# Nanobody swaps at the surface of a cyclophilin-like domain

Target, a cyclophilin-like domain-containing protein from Uliginosibacterium: MKIRLLIHGQVIPATLYDNSSARDFYTMLPLTLALEDYAATEKIGYPPRKLDTTAAPEGHAPAVGDITYYAPWGNLALFHKGFRYSSGLVSLGKIESGVELLRLSGKVAVVVERVE

Starting nanobody (VHH): QVQLQESGGGLVQAGGSLRLSCTTSGFASKGTIDSWFRQAPGEEREFVGAINLDGDFTDYADSVEGRFTISRDNAKNTFYLQMNSLKTEDTAVYYCARTTGLRDYREVTKEYGVWGQGTQVTVSS

In silico complex, binder last:
């Protein structure tokens, strides 16, 4: 499933995987999120509702460009640096290019849209 | 300052059930995870299960999944461990704990957060 992120007028192409949590996320698009820094690894934002993660694997080891959902807190997590395996982290998809725009420190608004 | 107090431990026969309670006090923020751990004599403290503040996320150790259930009642500032189909290997001191802002809620670390004092559960054959 093709999507795009819009940050400061820049288009970031991404792809959602074909899994139940990613499909659930896709159904709520378009979406505006307020992203903020968490650690030095990711931008996080809270969607308006929680995703269905009942069929998700126990966890995931994030890599640069991963689009994920952290079930324990209920946030979207966009990784711009890898990290070790994390329980409760659900892989939704991947940023194709432009991940460096997430490395700029500070809060930022993002619009997430379908690309049909 | 956050404080946690366990209750409900005791002696039970194998195959039986027991319900533990953990009463929490103090402020809880959005990144809070409440957990149960246990420690048998001569063993390290091991993860049993966790629940988030909303109660819509739970996680369990493989050894207890399907037998133990974590729930919470935020009106009473309490979360619970329902233990069914108890085995002698479930004998341990059970601790409740709270961590905030740490993704690795399954691992015992110095930065984990706040711990209760423990309650003994003894399962006899």
């Amino acid at each position: 499933m093709k999507i795009r992120l819009l940050i400061h007028g820049q288009v970031i192409p991404a792809t959602l995987y074909d899994n139940s949590s990613a499909r659930d996320f896709y159904t709520m698009l378009p979406l505006t999120l307020a992203l903020e820094d968490y650690a030095a690894t990711e931008k996080i934002g809270y969607p308006p509702r929680k995703l269905d993660t009942t069929a998700a694997p126990e966890g995931h080891a994030p890599a640069v460009g991963d689009i994920t959902y952290y079930a324990p807190w209920g946030n979207l997590a966009l990784f711009h640096k890898g990290f070790r395996y994390s329980s409760g982290l659900v892989s939704l998809g991947k940023i194709e290019s432009g991940v460096e725009l997430l490395r700029l420190s500070g809060k930022v608004a993002v619009v997430v849209e379908r690309v049909e | 300052q956050v404080q946690l107090q366990e209750s409900g431990g005791g002696l039970v026969q194998a195959g039986g059930s027991l319900r533990l309670s953990c009463t929490t006090s103090g402020f809880a923020s959005k990144g809070t995870i409440d957990s149960w751990f246990r420690q048998a004599p001569g063993e390290e403290r091991e993860f049993v299960g966790a629940i988030n503040l909303d109660g819509d996320f739970t996680d369990y150790a493989d050894s207890v999944e399907g037998r133990f259930t974590i729930s919470r009642d935020n009106a009473k500032n309490t979360f619970y461990l329902q233990m069914n189909s108890l085995k002698t290997e479930d004998t341990a001191v059970y601790y409740c704990a709270r961590t905030t802002g740490l993704r690795d809620y399954r691992e015992v670390t110095k930065e984990y957060g706040v711990w209760g004092q423990g309650t003994q559960v003894t399962v006899s054959s």

The site combined target strand residues, including Tyr38, Glu42 and Tyr70, with loops bearing Pro72, Trp73 and Phe83 and the charged Lys50, Glu58 and Arg84. All three nanobody CDRs contacted it. Residues are numbered sequentially along each chain, without an antibody scheme.

Every statement about binding derives from a computed assessment of a modelled interface, and nothing was measured. Each design was made from the best one so far, called the parent.

## CDR contacts around the target's loops

The first design paired K30Y with D56Q, and predicted binding was greatly reduced. In the parent, binder Lys30 lay against target Tyr46, while binder Asp56 packed against target Lys50 and formed a salt bridge with it. Glutamine lacks the charge for that bridge, a plausible cost, but the variant could not be placed reliably and the two swaps were not separated.

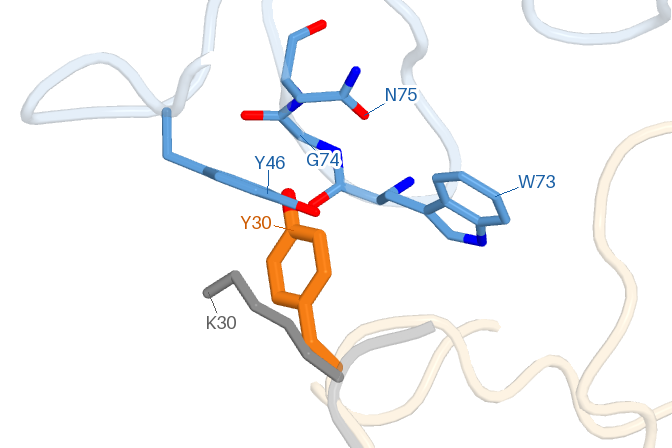
K30Y, overlaid on the parent's pose near target Tyr46 and Trp73, with the old side chain gray, the new one orange and target residues blue. Only one of the repeated predictions is pictured each time, with dashes for its possible hydrogen bonds; the discussion ignores those that don't recur across predictions.

With N52W and R106G, predicted affinity fell sharply. Binder Asn52 had hydrogen-bonded to the backbone of target Pro72, and binder Arg106 had paired with target Glu58. No dependable binding mode emerged. Tryptophan may have been too bulky so near the target backbone, and glycine left no side chain for a salt bridge.

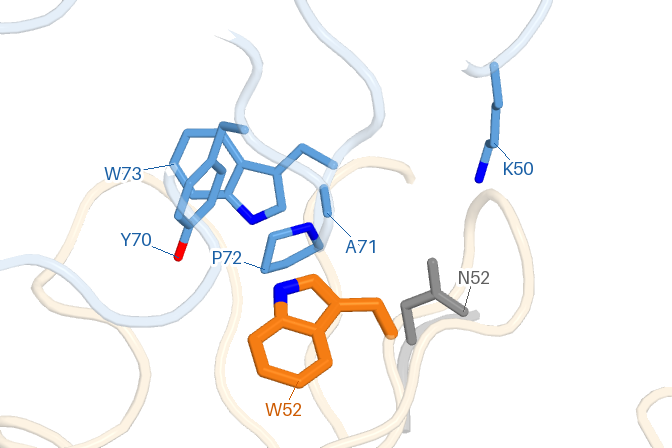
N52W, overlaid on the parent's pose near target Lys50, Pro72 and Trp73.

K30I together with D59K was expected to hurt binding. Binder Asp59 had sat near target Glu58, so reversing its charge might have relieved a repulsion. However, the design also replaced the flexible lysine on target Tyr46 with a shorter, branched residue. Its placement was uncertain, and the contacts did not settle the cause.

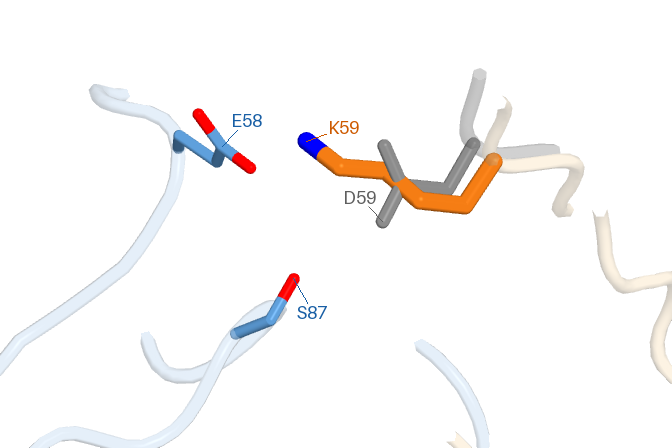
D59K, shown with target Glu58 and Ser87.

The single swap D54F in CDR2 reduced predicted binding. Binder Asp54 had formed a second salt bridge with target Lys50, whereas phenylalanine only grazed that lysine. A charge pair was apparently surrendered for very little packing.

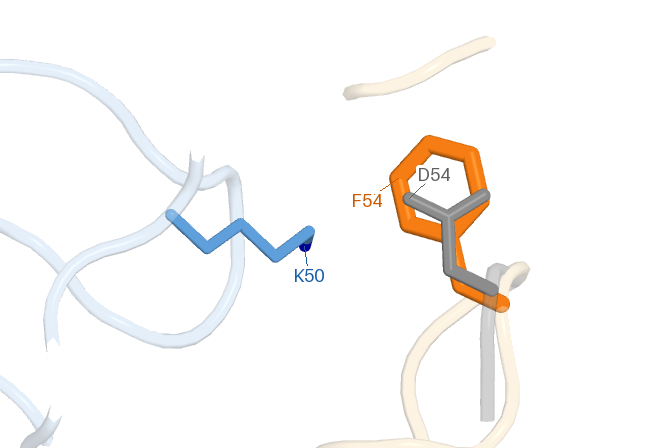
D54F beside target Lys50.

Predicted affinity dropped steeply with I33V and R106F. Binder Ile33 had rested on target Pro72 and Trp73, and valine offers one carbon fewer to cover those rings. Phenylalanine, meanwhile, could not reproduce the bridge from binder Arg106 to target Glu58. Either loss could have mattered, as the model gave no trustworthy new contacts.

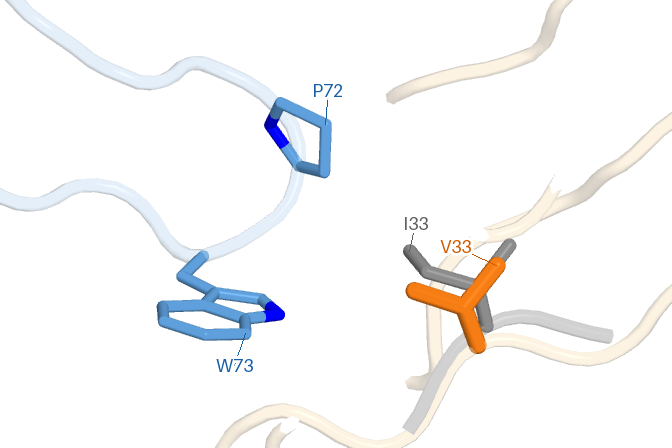
I33V beside target Pro72 and Trp73.

The design carrying F57N and E107F was expected to hurt binding severely, and its orientation was unresolved. Binder Phe57 had covered target Ala71, Pro72 and Gly88, while binder Glu107 had bridged to target Arg84. A polar amide facing a largely nonpolar patch and a nonpolar ring facing a charge were both plausible mismatches.

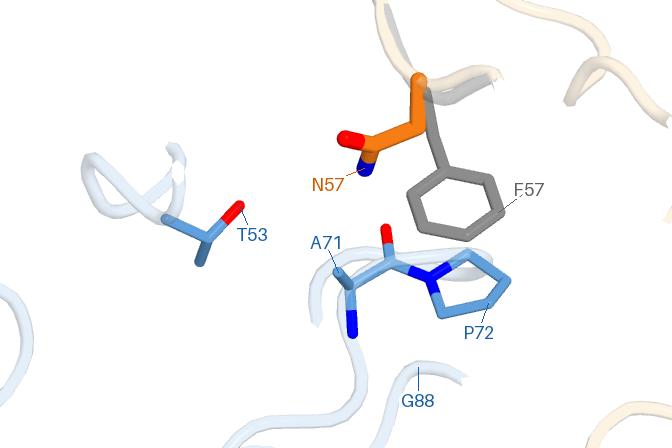
F57N, overlaid on the parent's pose near target Ala71, Pro72 and Gly88.

## The target's aromatic cluster and Lys50

Combining F57L with R103Q greatly reduced predicted binding. Binder Arg103 in CDR3 had packed among target Tyr38, Tyr70, Trp73 and Phe83, with a salt bridge to Glu42 and a backbone hydrogen bond to Tyr70. Glutamine is shorter and neutral, and leucine removed the ring from binder position 57. Both may have contributed, although the resulting complex was too uncertain to read.

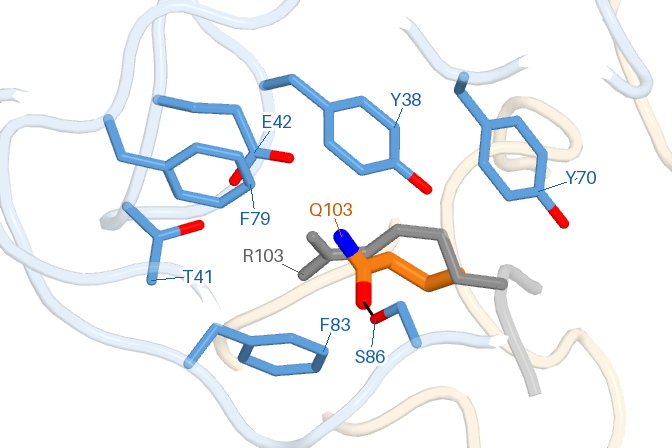
R103Q among target Tyr38, Glu42, Tyr70 and Phe83.

Predicted affinity fell with D54Y. Like phenylalanine, tyrosine gave up the salt bridge and made only marginal contact with target Lys50. Adding a hydroxyl evidently did not make a large ring suitable here.

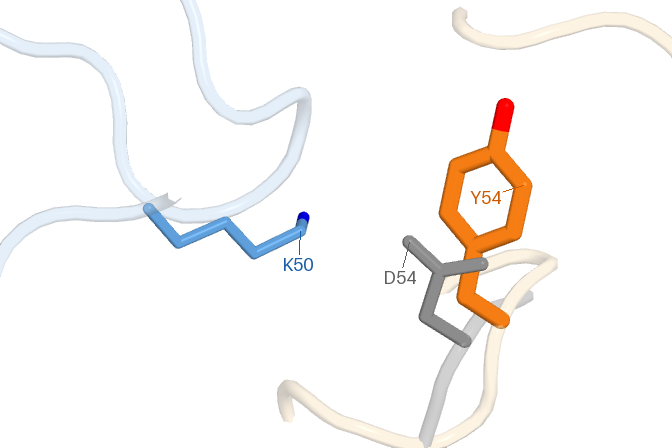
D54Y beside target Lys50.

R103K alone reduced predicted binding and left the nanobody without a well-defined placement. Because lysine retains the positive charge, attraction to target Glu42 was probably only part of arginine's role. Its flat guanidinium group reaches farther, offers more hydrogen bonds and can lie against aromatic rings.

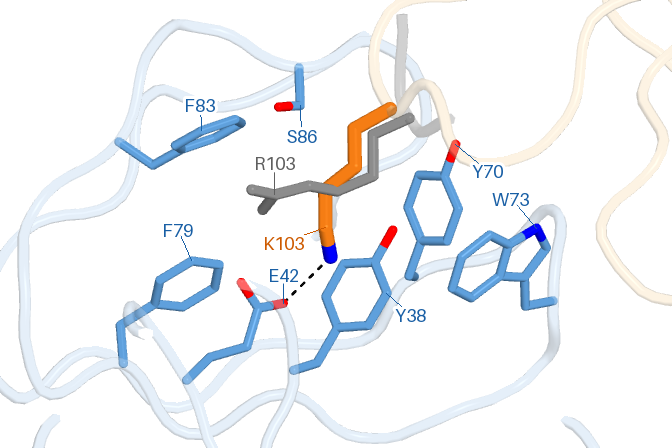
R103K among target Tyr38, Glu42, Tyr70, Trp73 and Phe83.

## The patch around target Pro72 and Gly88

N52L and F57W together caused a large fall in predicted affinity. Leucine could not supply the side-chain hydrogen bond that binder Asn52 had made to target Pro72, and tryptophan may have overfilled the space used by binder Phe57. With no reliable model of the variant, both explanations remained tentative.

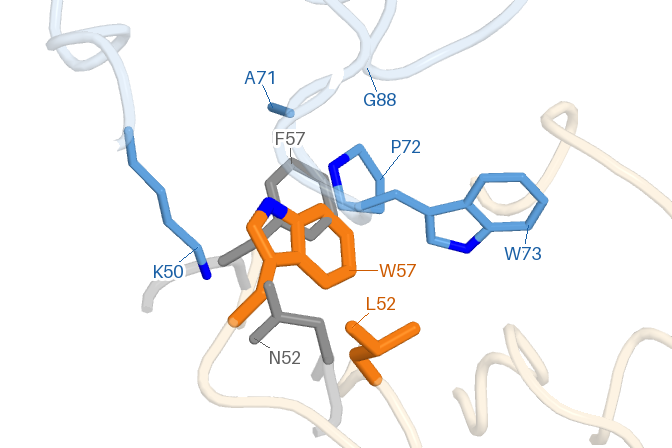
F57W and N52L near target Ala71, Pro72, Trp73 and Gly88.

The CDR3 swaps L102V and Y105H were expected to hurt binding considerably. Binder Leu102 had only brushed target Trp73, and binder Tyr105 had leaned on target Ser87. These modest contacts did not explain so large an effect, and the variant's position was indeterminate.

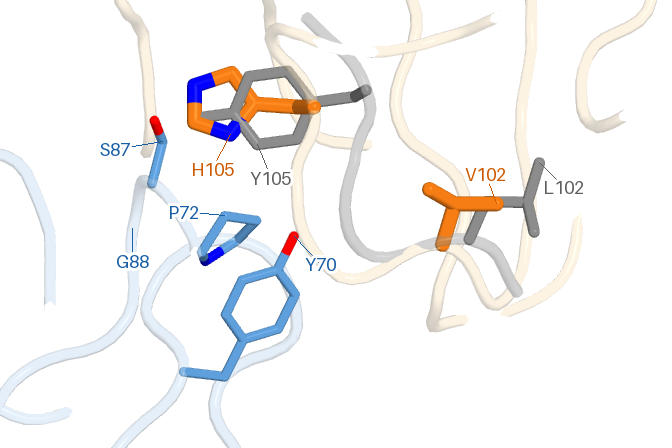
Y105H and L102V, shown with target Tyr70, Pro72, Ser87 and Gly88.

F57Y improved predicted binding, and this design replaced the starting nanobody as the parent. Tyrosine preserved the packing on target Ala71, Pro72 and Gly88, while binder Asn52 gained packing against Pro72. Keeping the six-membered ring and adding a polar tip may have seated CDR2 more snugly on this patch.

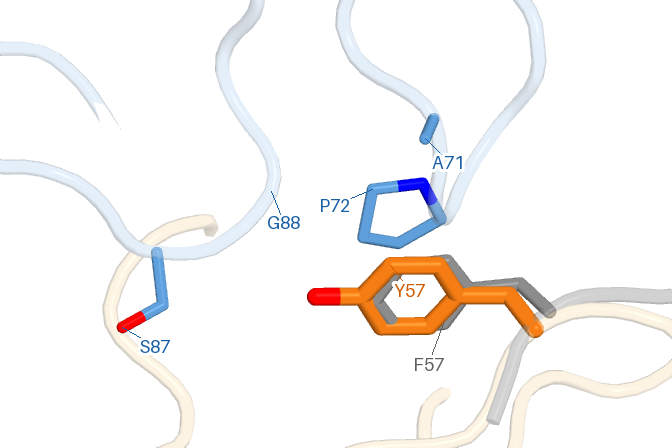
F57Y beside target Ala71, Pro72, Ser87 and Gly88.

Predicted binding was essentially unchanged by D54S with Y105F, so neither swap was retained. Binder Ser54 hydrogen-bonded to target Lys50 in place of the salt bridge. Binder Phe105 packed against target Pro72, where this parent's tyrosine had made only glancing contacts, and binder Arg106 lost a hydrogen bond to target Ser87. Gains and losses may have cancelled.

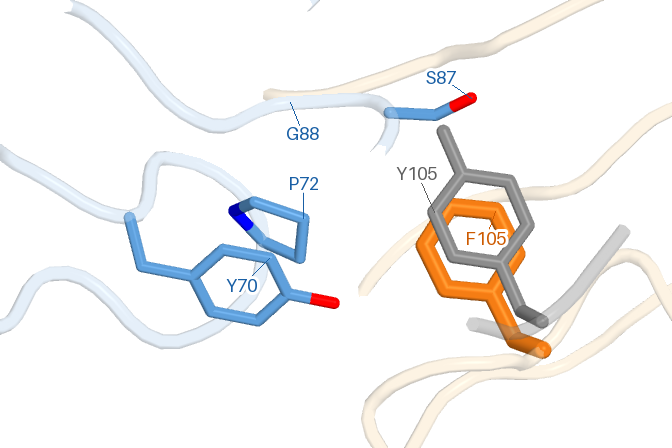
Y105F near target Tyr70, Pro72, Ser87 and Gly88.

## The surface around target Tyr38 and Tyr46

Y57I with G101Y sharply reduced predicted binding, and no credible arrangement was found. Isoleucine removed the ring that had covered target Ala71, Pro72 and Gly88. Binder Gly101 had made a backbone hydrogen bond to target Tyr38, a close approach that might leave no room for tyrosine.

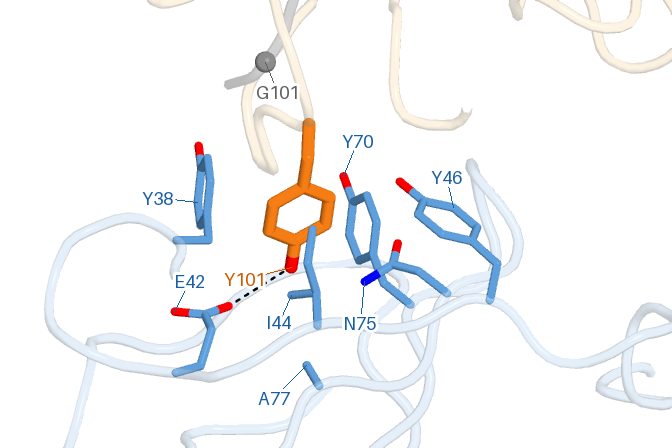
G101Y near target Tyr38, Glu42, Ile44 and Tyr46.

Predicted affinity rose with G31R and G101S, and both entered the parent. Binder Arg31 kept glycine's backbone hydrogen bond to target Trp73 and added packing on that residue, a salt bridge to target Glu36 and a hydrogen bond to target Tyr46. Binder Ser101 simply preserved the backbone bond to target Tyr38. The contacts suggested arginine as the main contributor, although it was not tested alone.

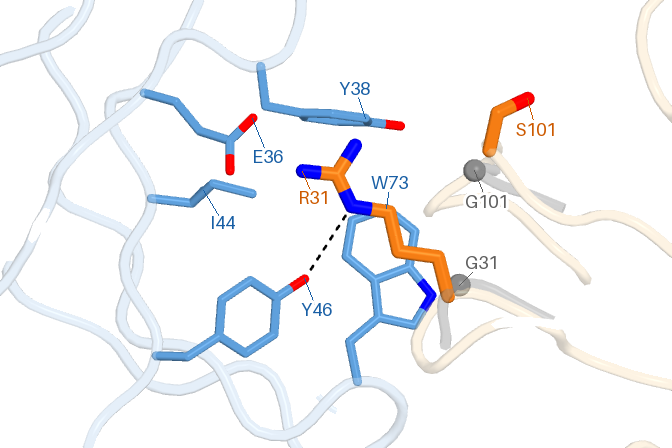
G31R and G101S with target Glu36, Tyr38, Tyr46 and Trp73.

K30R with the reversion S101G was expected to help binding, and the design became the parent. Binder Arg30 lay against target Tyr46 as lysine had, and binder Gly101 kept the backbone bond to target Tyr38. Elsewhere, binder Ile33 lost its packing on target Trp73. These contacts did not account for the gain or assign it to either swap, but serine at position 101 proved dispensable.

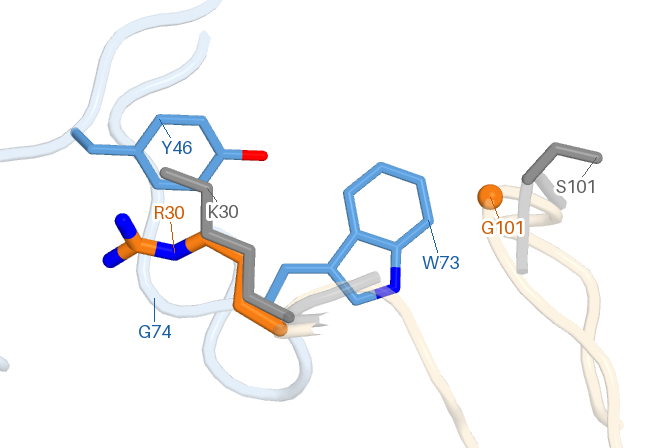
K30R and S101G, shown with target Tyr46, Trp73 and Gly74.

## The whole interface

The best design carried K30R, G31R and F57Y. Its predicted binding was greatly improved over the start, and its interface was modelled with confidence.

Final nanobody: QVQLQESGGGLVQAGGSLRLSCTTSGFASRRTIDSWFRQAPGEEREFVGAINLDGDYTDYADSVEGRFTISRDNAKNTFYLQMNSLKTEDTAVYYCARTTGLRDYREVTKEYGVWGQGTQVTVSS

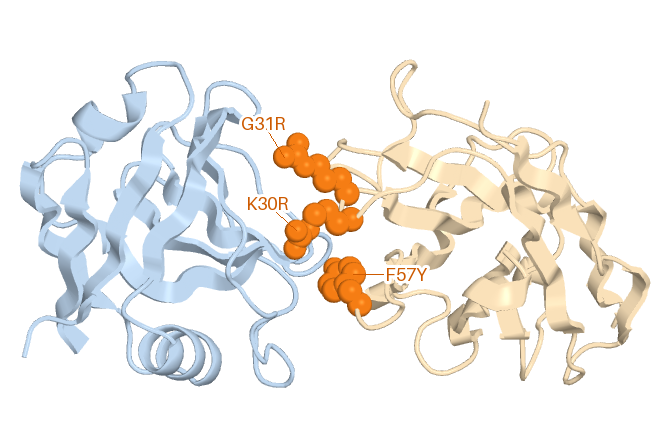
The final complex, with the target pale blue, the binder pale orange and the K30R, G31R and F57Y side chains as orange spheres.

The predictions favored arginine at binder position 103, where it met target Glu42 and the surrounding aromatic rings. They also favored a CDR1 with Arg30 on target Tyr46 and Arg31 reaching target Glu36, Tyr46 and Trp73. At binder position 57 they preferred tyrosine, which in the final model covered target Ala71, Pro72 and Gly88 and hydrogen-bonded to the Gly88 backbone.

Small or polar binder residues supported these contacts. Asp54 and Asp56 paired with target Lys50, Asn52 bonded to the backbone of target Pro72, and Gly101 bonded to target Tyr38. In the final model, binder Asp104 also engaged target Phe83 and Arg84, and binder Arg106 bonded to target Ser87.

The clearest changes to avoid, each tested alone, were phenylalanine or tyrosine at binder position 54 and lysine at 103. Paired swaps argued less directly against large hydrophobic residues at 52, a bulky ring at 101, nonaromatic residues or tryptophan at 57, and the removal of Arg106.